The target is a TrkA C-terminal domain-containing protein from Asanoa, modelled with this sequence: MFVERTLLPGVGASHAVTTGRRQRIGVVAHHSGQRDVILYDPDDPGRAAATVALDGREARQVAELLAGTVAVDQLDTSVWRIRVPATSPYIGRLLPRGTPEVVVVVRADRAIAPHGDLTLLAGDLLVVVGDRTAVDKLAHALG

The starting design is an 86-residue minibinder: MSKKEEIEDYLKKTHKLFRVARKKFKGPGGEVDPEDEKGEDDSDLNVNFEVPFTLRQLKELYKVAKQMYEDTKKELKREREREREQ

The site is a hydrophobic patch of target strands, including L75, V79, V103, V104 and V106, rimmed by the charged D76, R81, E101, D109 and R110. The binder covers it with two helices and part of the long loop between them. All structures and effects described here come from computer prediction, not measurement. Each mutant is built on the baseline, the best design so far, and compared with it.

## Mutant 1: Q57V + E60R

On the binder's second helix, Q57 rests against target V106 and hydrogen-bonds to the backbone of A108, while E60 lies against target R110. Replacing both is predicted to destabilize the complex severely, and no reliable binding pose emerges. Valine cannot make that hydrogen bond, and arginine brings positive charge toward R110, so either edit could be responsible.

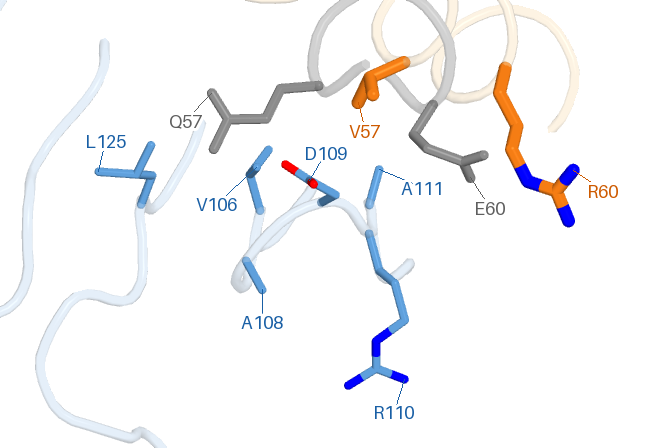
Q57V + E60R overlaid on the baseline pose near target V106, A108 and R110, with old side chains gray, new ones orange and target residues blue. In every panel, a dashed line is a polar contact in that particular model; the discussion ignores those that don't recur across predictions.

## Mutant 2: Q57T + M68R

Binder Q57 changes again, now alongside M68, which covers target V103, V104 and A113. Predicted binding is weaker. T57 still touches target V106 and hydrogen-bonds to the D109 backbone instead, but R68 only grazes target V103 and P114. A long, charged side chain may suit that hydrophobic spot poorly, though the two effects cannot be separated.

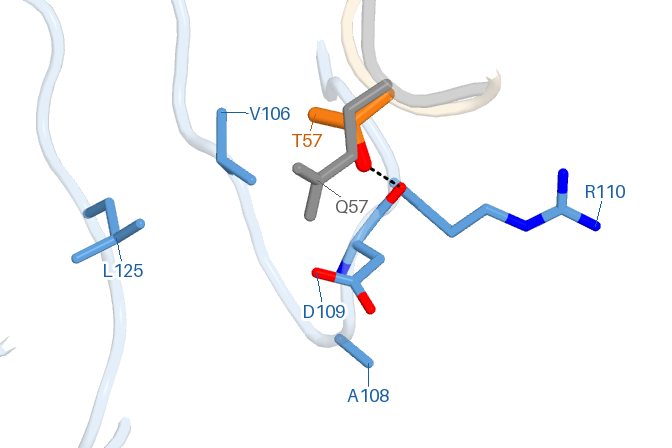
Q57T beside target V106, A108 and D109.

## Mutant 3: V20N + V64I

V20, on the binder's first helix, meets target D76 and V79, and V64, on the second, meets target A111. This mutant underperforms badly in silico and cannot be placed with confidence. Asparagine may spoil a nonpolar contact, or isoleucine may crowd a tight one.

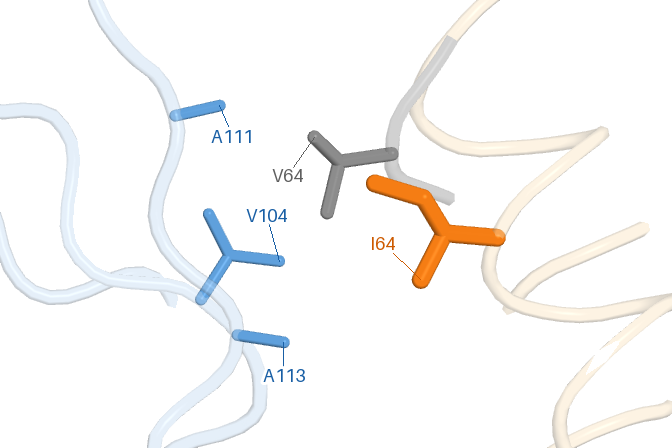
V64I overlaid on the baseline pose near target V104, A111 and A113.

## Mutant 4: N46K

N46 sits in the binder's loop and makes no consistent contact with the target. The edit is predicted to be neutral and is not kept. Lysine finds no lasting partner either, which probably explains the result.

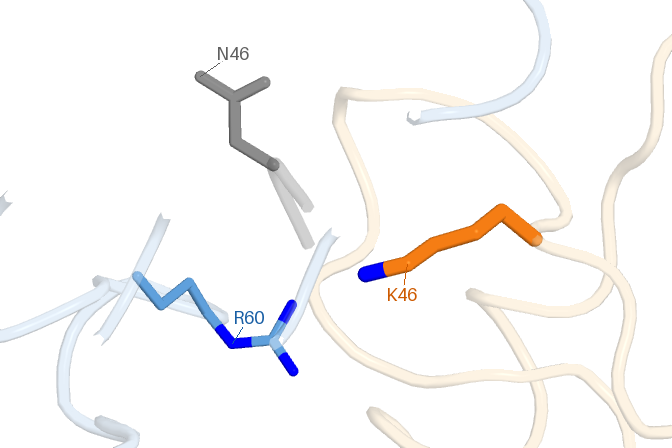
N46K near target R60, with the old binder overlaid on the new pose.

## Mutant 5: Y10W + V20N

Both edits fall on the first helix, where Y10 touches target E101 and V20 touches target D76 and V79. Predicted binding is far weaker, with no dependable pose. Two poor mutants now share V20N, which casts suspicion on a polar residue there without clearing the bulkier tryptophan.

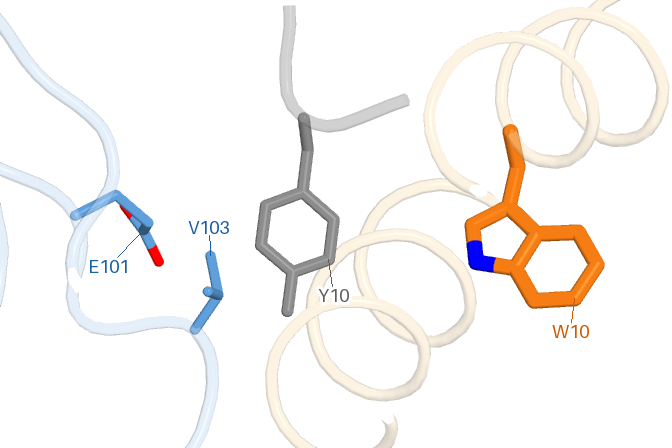
Y10W overlaid on the baseline pose near target E101 and V103.

## Mutant 6: E60L

Binder E60, the neighbor of target R110, changes alone. Leucine is predicted to be strongly deleterious, leaving the binder's placement uncertain. The likely lesson is that this charged edge of the site prefers an acidic partner to a greasy one.

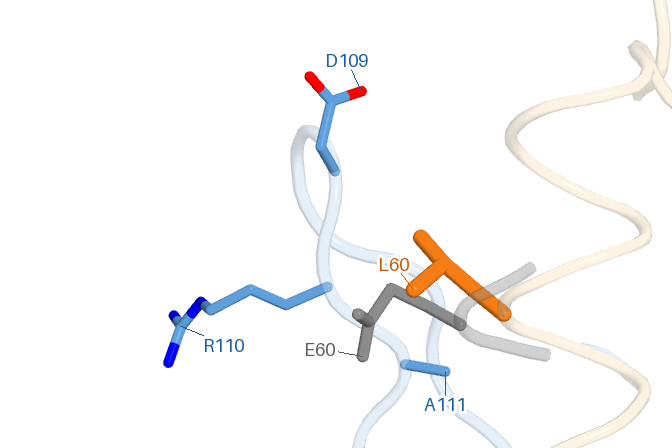
E60L overlaid on the baseline pose near target D109, R110 and A111.

## Mutant 7: V64N

Binder V64, which sits against target A111, becomes a polar residue of similar size. The edit is predicted to destabilize the complex greatly, and no convincing pose remains. An amide would probably give up water here without gaining hydrogen bonds in return.

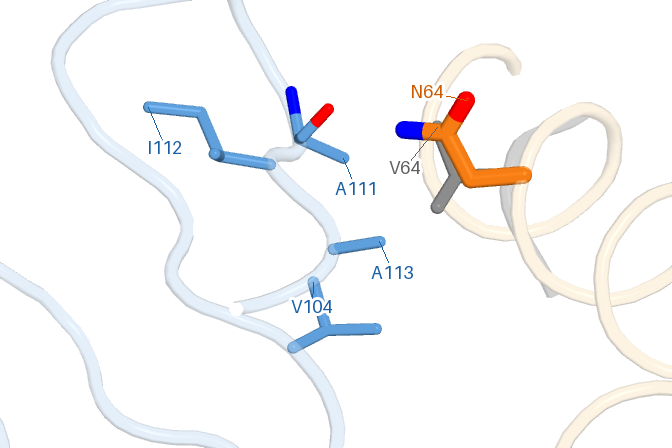
V64N overlaid on the baseline pose near target V104, A111 and A113.

## Mutant 8: K16L + A21S

On the first helix, K16 leans on target V79, while A21 has no regular target partner. The pair underperforms by a wide margin in silico. With no trustworthy pose, the cause is unclear: one edit removes a charge, and the other introduces a residue less favorable to helices.

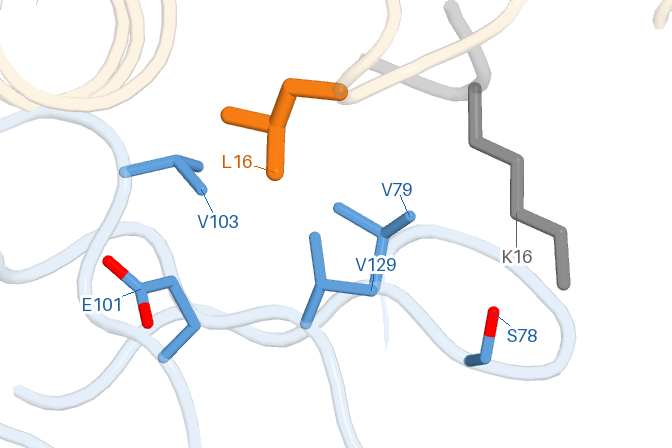
K16L overlaid on the baseline pose near target S78, V79 and V129.

## Mutant 9: R56A + Q57H

Binder R56 forms a salt bridge with target D109, and its neighbor Q57 bonds to the backbone of target A108. Predicted binding drops sharply, and the pose is unreliable. Every mutant that replaces Q57 has fared worse, suggesting that glutamine's reach and amide matter, although it has never changed alone.

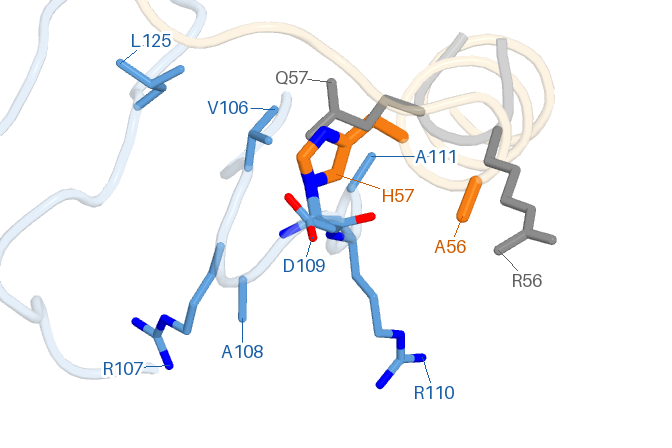
R56A + Q57H near target V106, A108 and D109.

## Mutant 10: E79L

Binder E79 lies late in the second helix, away from the target. Leucine is predicted to be beneficial, and this mutant becomes the baseline. L79 also stays clear of the target. Elsewhere, binder K16 and L17 gain contacts with target V129 and V127 respectively, while binder Y10 leaves target E101. The effect seems indirect, perhaps through how the helices settle together.

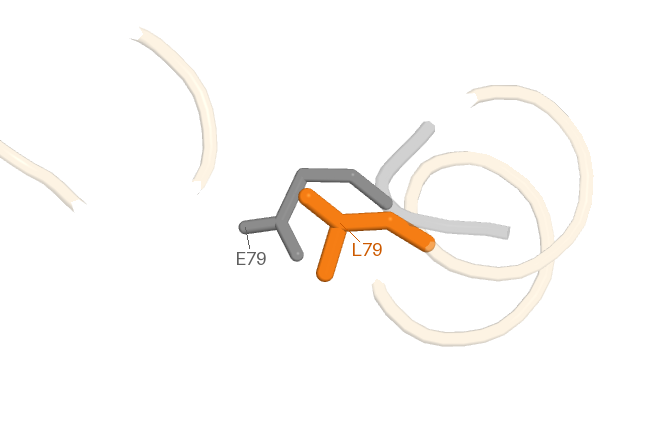
E79L, with no target residue close enough to draw.

## Mutant 11: F53Y + E60D

The binder's loop residue F53 nestles among target L75, R81, V106 and L125, while E60 now only brushes target D109, R110 and A111. These conservative edits are predicted to be highly deleterious, with no credible pose. Tyrosine's hydroxyl may fit the mostly nonpolar pocket poorly, or aspartate may be too short to stand in for glutamate.

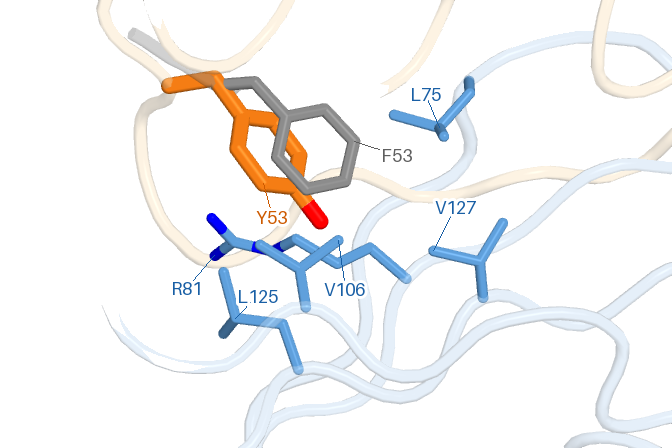
F53Y overlaid on the baseline pose near target L75, R81, V106 and L125.

## Mutant 12: K4E + K38E

Neither K4, on the first helix, nor K38, in the loop, holds a contact with the target. Reversing both charges is predicted to stabilize the complex, and both edits join the baseline. The glutamates also lack target partners, and a salt bridge from binder K23 to target D76 disappears, so the contacts do not explain the gain.

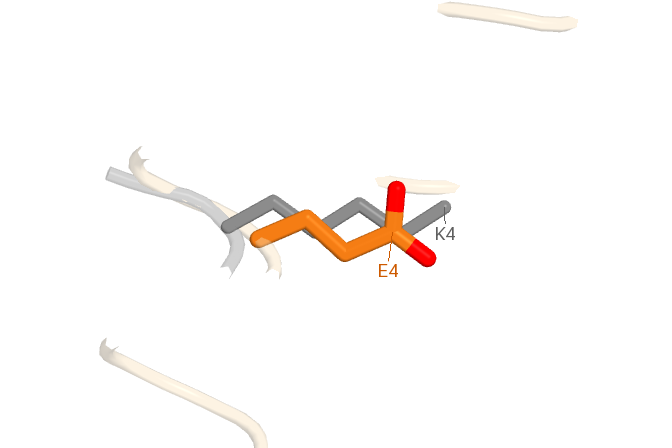
K4E, with no target residue near enough to show.

## Mutant 13: K13Q + F49V

K13, on the first helix, lies across target E101, V103 and V129, whereas the loop's F49 has no persistent target contact. Predicted binding is much weaker, and the pose is in doubt. Glutamine removes a positive charge beside E101, but losing phenylalanine could also unsettle the binder's loop.

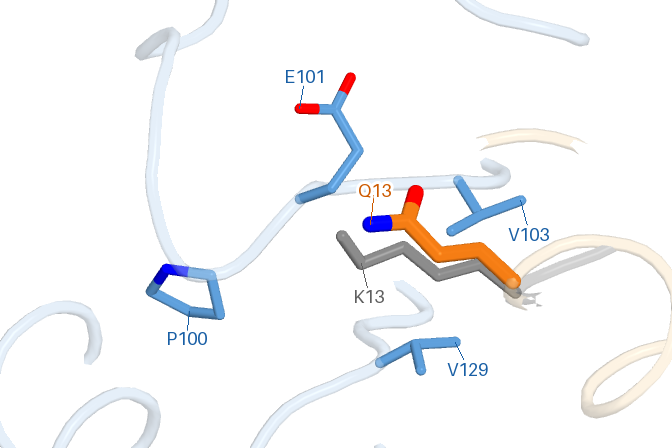
K13Q near target E101, V103 and V129.

## Mutant 14: K13M

The same lysine changes alone, to a long but uncharged side chain. The mutant underperforms heavily in silico. M13 still touches target E101 and V129, but the binder shifts, and its K16 and L17 lose their contacts with target V129 and V127. Lysine's charge near E101 plausibly helps position the first helix.

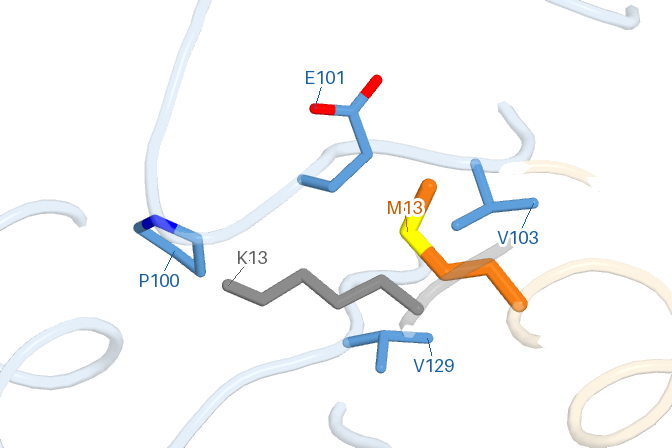
K13M near target P100, E101, V103 and V129.

## Mutant 15: L45F + F53I

In the binder's loop, L45 has no stable target contact, and F53 fills the pocket formed by target L75, R81, V106 and L125. The pair is predicted to destabilize the complex substantially. The binder moves, I53 meets target V106 and A111 instead, and binder L17 loses target V104. A branched side chain may be a poor substitute for the flat ring, though L45F could contribute.

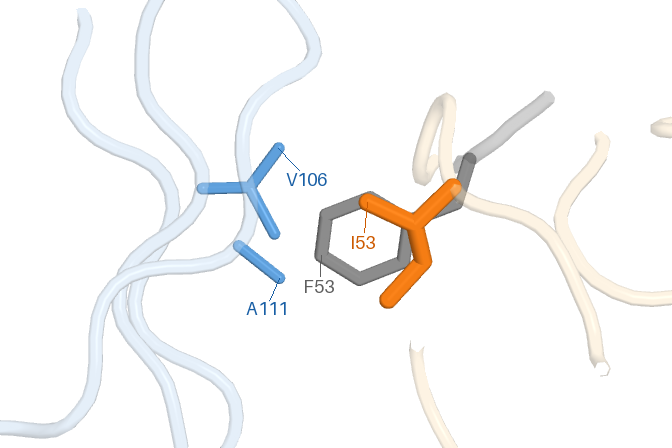
F53I near target V106 and A111, with the old binder overlaid on the new pose.

## Mutant 16: K24L + M68Q

K24, on the first helix, hydrogen-bonds to the backbone of target L75, and M68, on the second, covers target V103, V104 and A113. This mutant outperforms the baseline in silico and replaces it.

L24 makes no lasting target contact, while Q68 stays against target V103 and A113 and adds a hydrogen bond to the V103 backbone. The loop gains hydrogen bonds too: the backbone of binder N46 to target D76, and binder N48 to the backbones of target Q74 and L75. Binder F53, however, loses touch with target V106 and L125. Glutamine may satisfy an exposed backbone group, and removing lysine may free L75 for the loop, but neither edit can claim the gain alone.

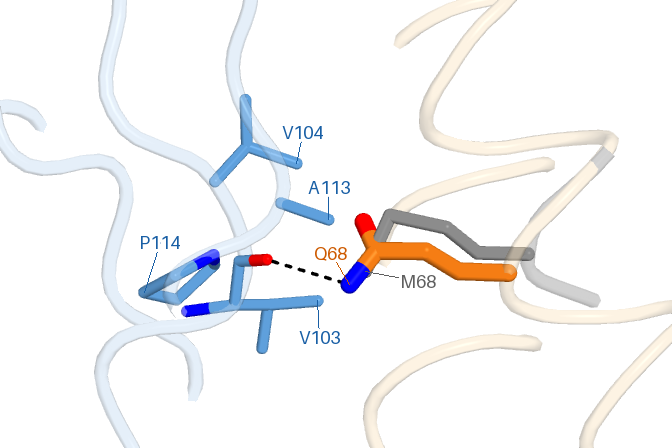
M68Q beside target V103, V104 and A113.

## Mutant 17: E35D + N46K

Of these two binder loop residues, E35 has no regular target partner, and N46 now bonds through its backbone to target D76. Predicted binding is essentially unchanged, so the baseline stays. K46 only skims target L75 and D76, suggesting that the hydrogen bond is dispensable.

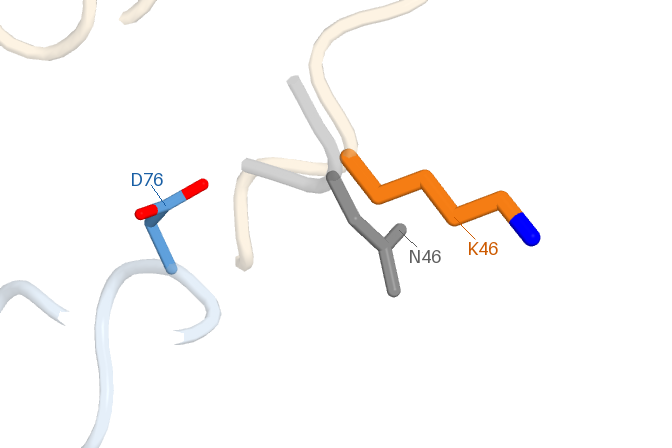
N46K near target D76.

## Mutant 18: R56V

This edit replaces the binder arginine that forms a salt bridge with target D109. It is predicted to be neutral and is not carried forward. V56 still touches D109, although the salt bridge and a hydrogen bond from binder T54 both vanish. Such rim interactions may add little in competition with water, which makes Q57H the stronger suspect in mutant 9.

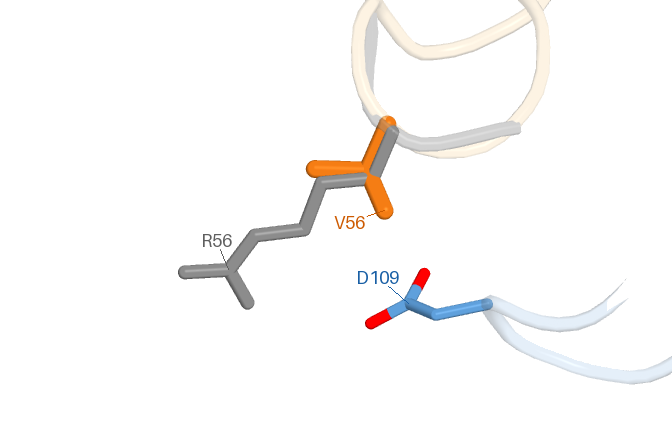
R56V beside target D109.

## Mutant 19: K16L

Binder K16 now forms a salt bridge with target D76 and touches target V79 and V129. Leucine performs about as well in silico, and the baseline is retained. L16 keeps only the V79 contact, so the charge appears optional here. The large loss in mutant 8 may therefore reflect A21S, the combination or the earlier baseline.

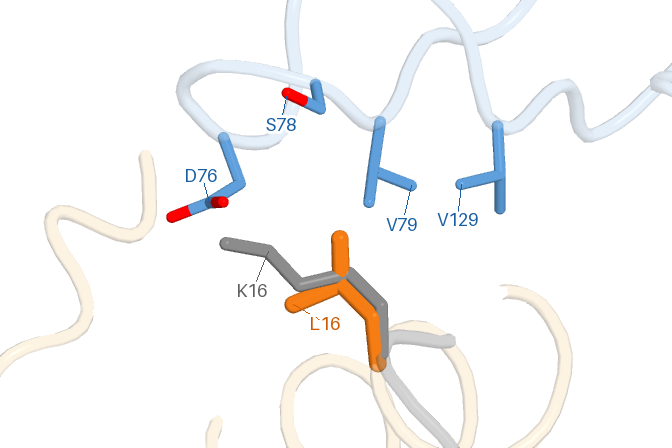
K16L near target D76, V79 and V129.

## What this target wants

The best design carries K4E + K24L + K38E + M68Q + E79L, and its predicted binding is far stronger than the starting design's, with a confidently modelled interface: MSKEEEIEDYLKKTHKLFRVARKLFKGPGGEVDPEDEEGEDDSDLNVNFEVPFTLRQLKELYKVAKQQYEDTKKELKRLREREREQ

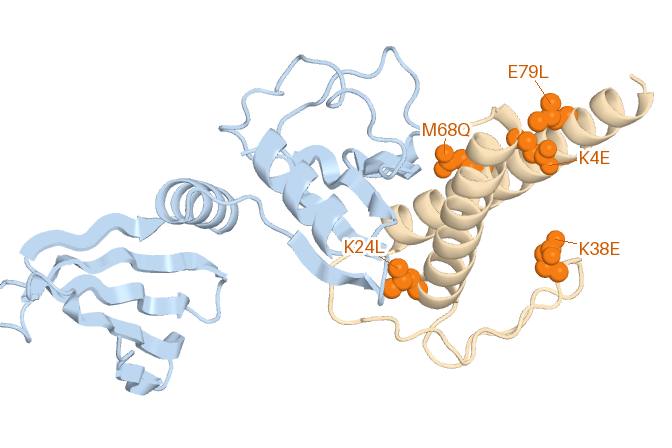
The final complex, with the target pale blue, the binder pale orange and side chains that differ from the start as orange spheres.

The predictions favor a nonpolar center on the binder. L17 and L61 meet the target's valine patch around V104, V20 meets target V79, and V64 fits against target V104, A111 and A113. In the loop, phenylalanine is favored at position 53, against target L75 and R81.

Around that center, they favor polar groups that reach the target's backbone: binder N48 to Q74 and L75, Q57 to A108, E60 to A111, and Q68 to V103. They also favor two charged binder residues, K13 beside target E101 and E60 beside target R110. By contrast, the salt bridges from binder K16 and R56 can each be removed at little predicted cost, and edits away from the interface can help.

The clearest things to avoid are hydrophobic replacements for binder K13 or E60 and a polar replacement for V64, each predicted to be very costly alone. Changes to binder V20, F53 and Q57 also look risky, though that evidence comes only from paired edits.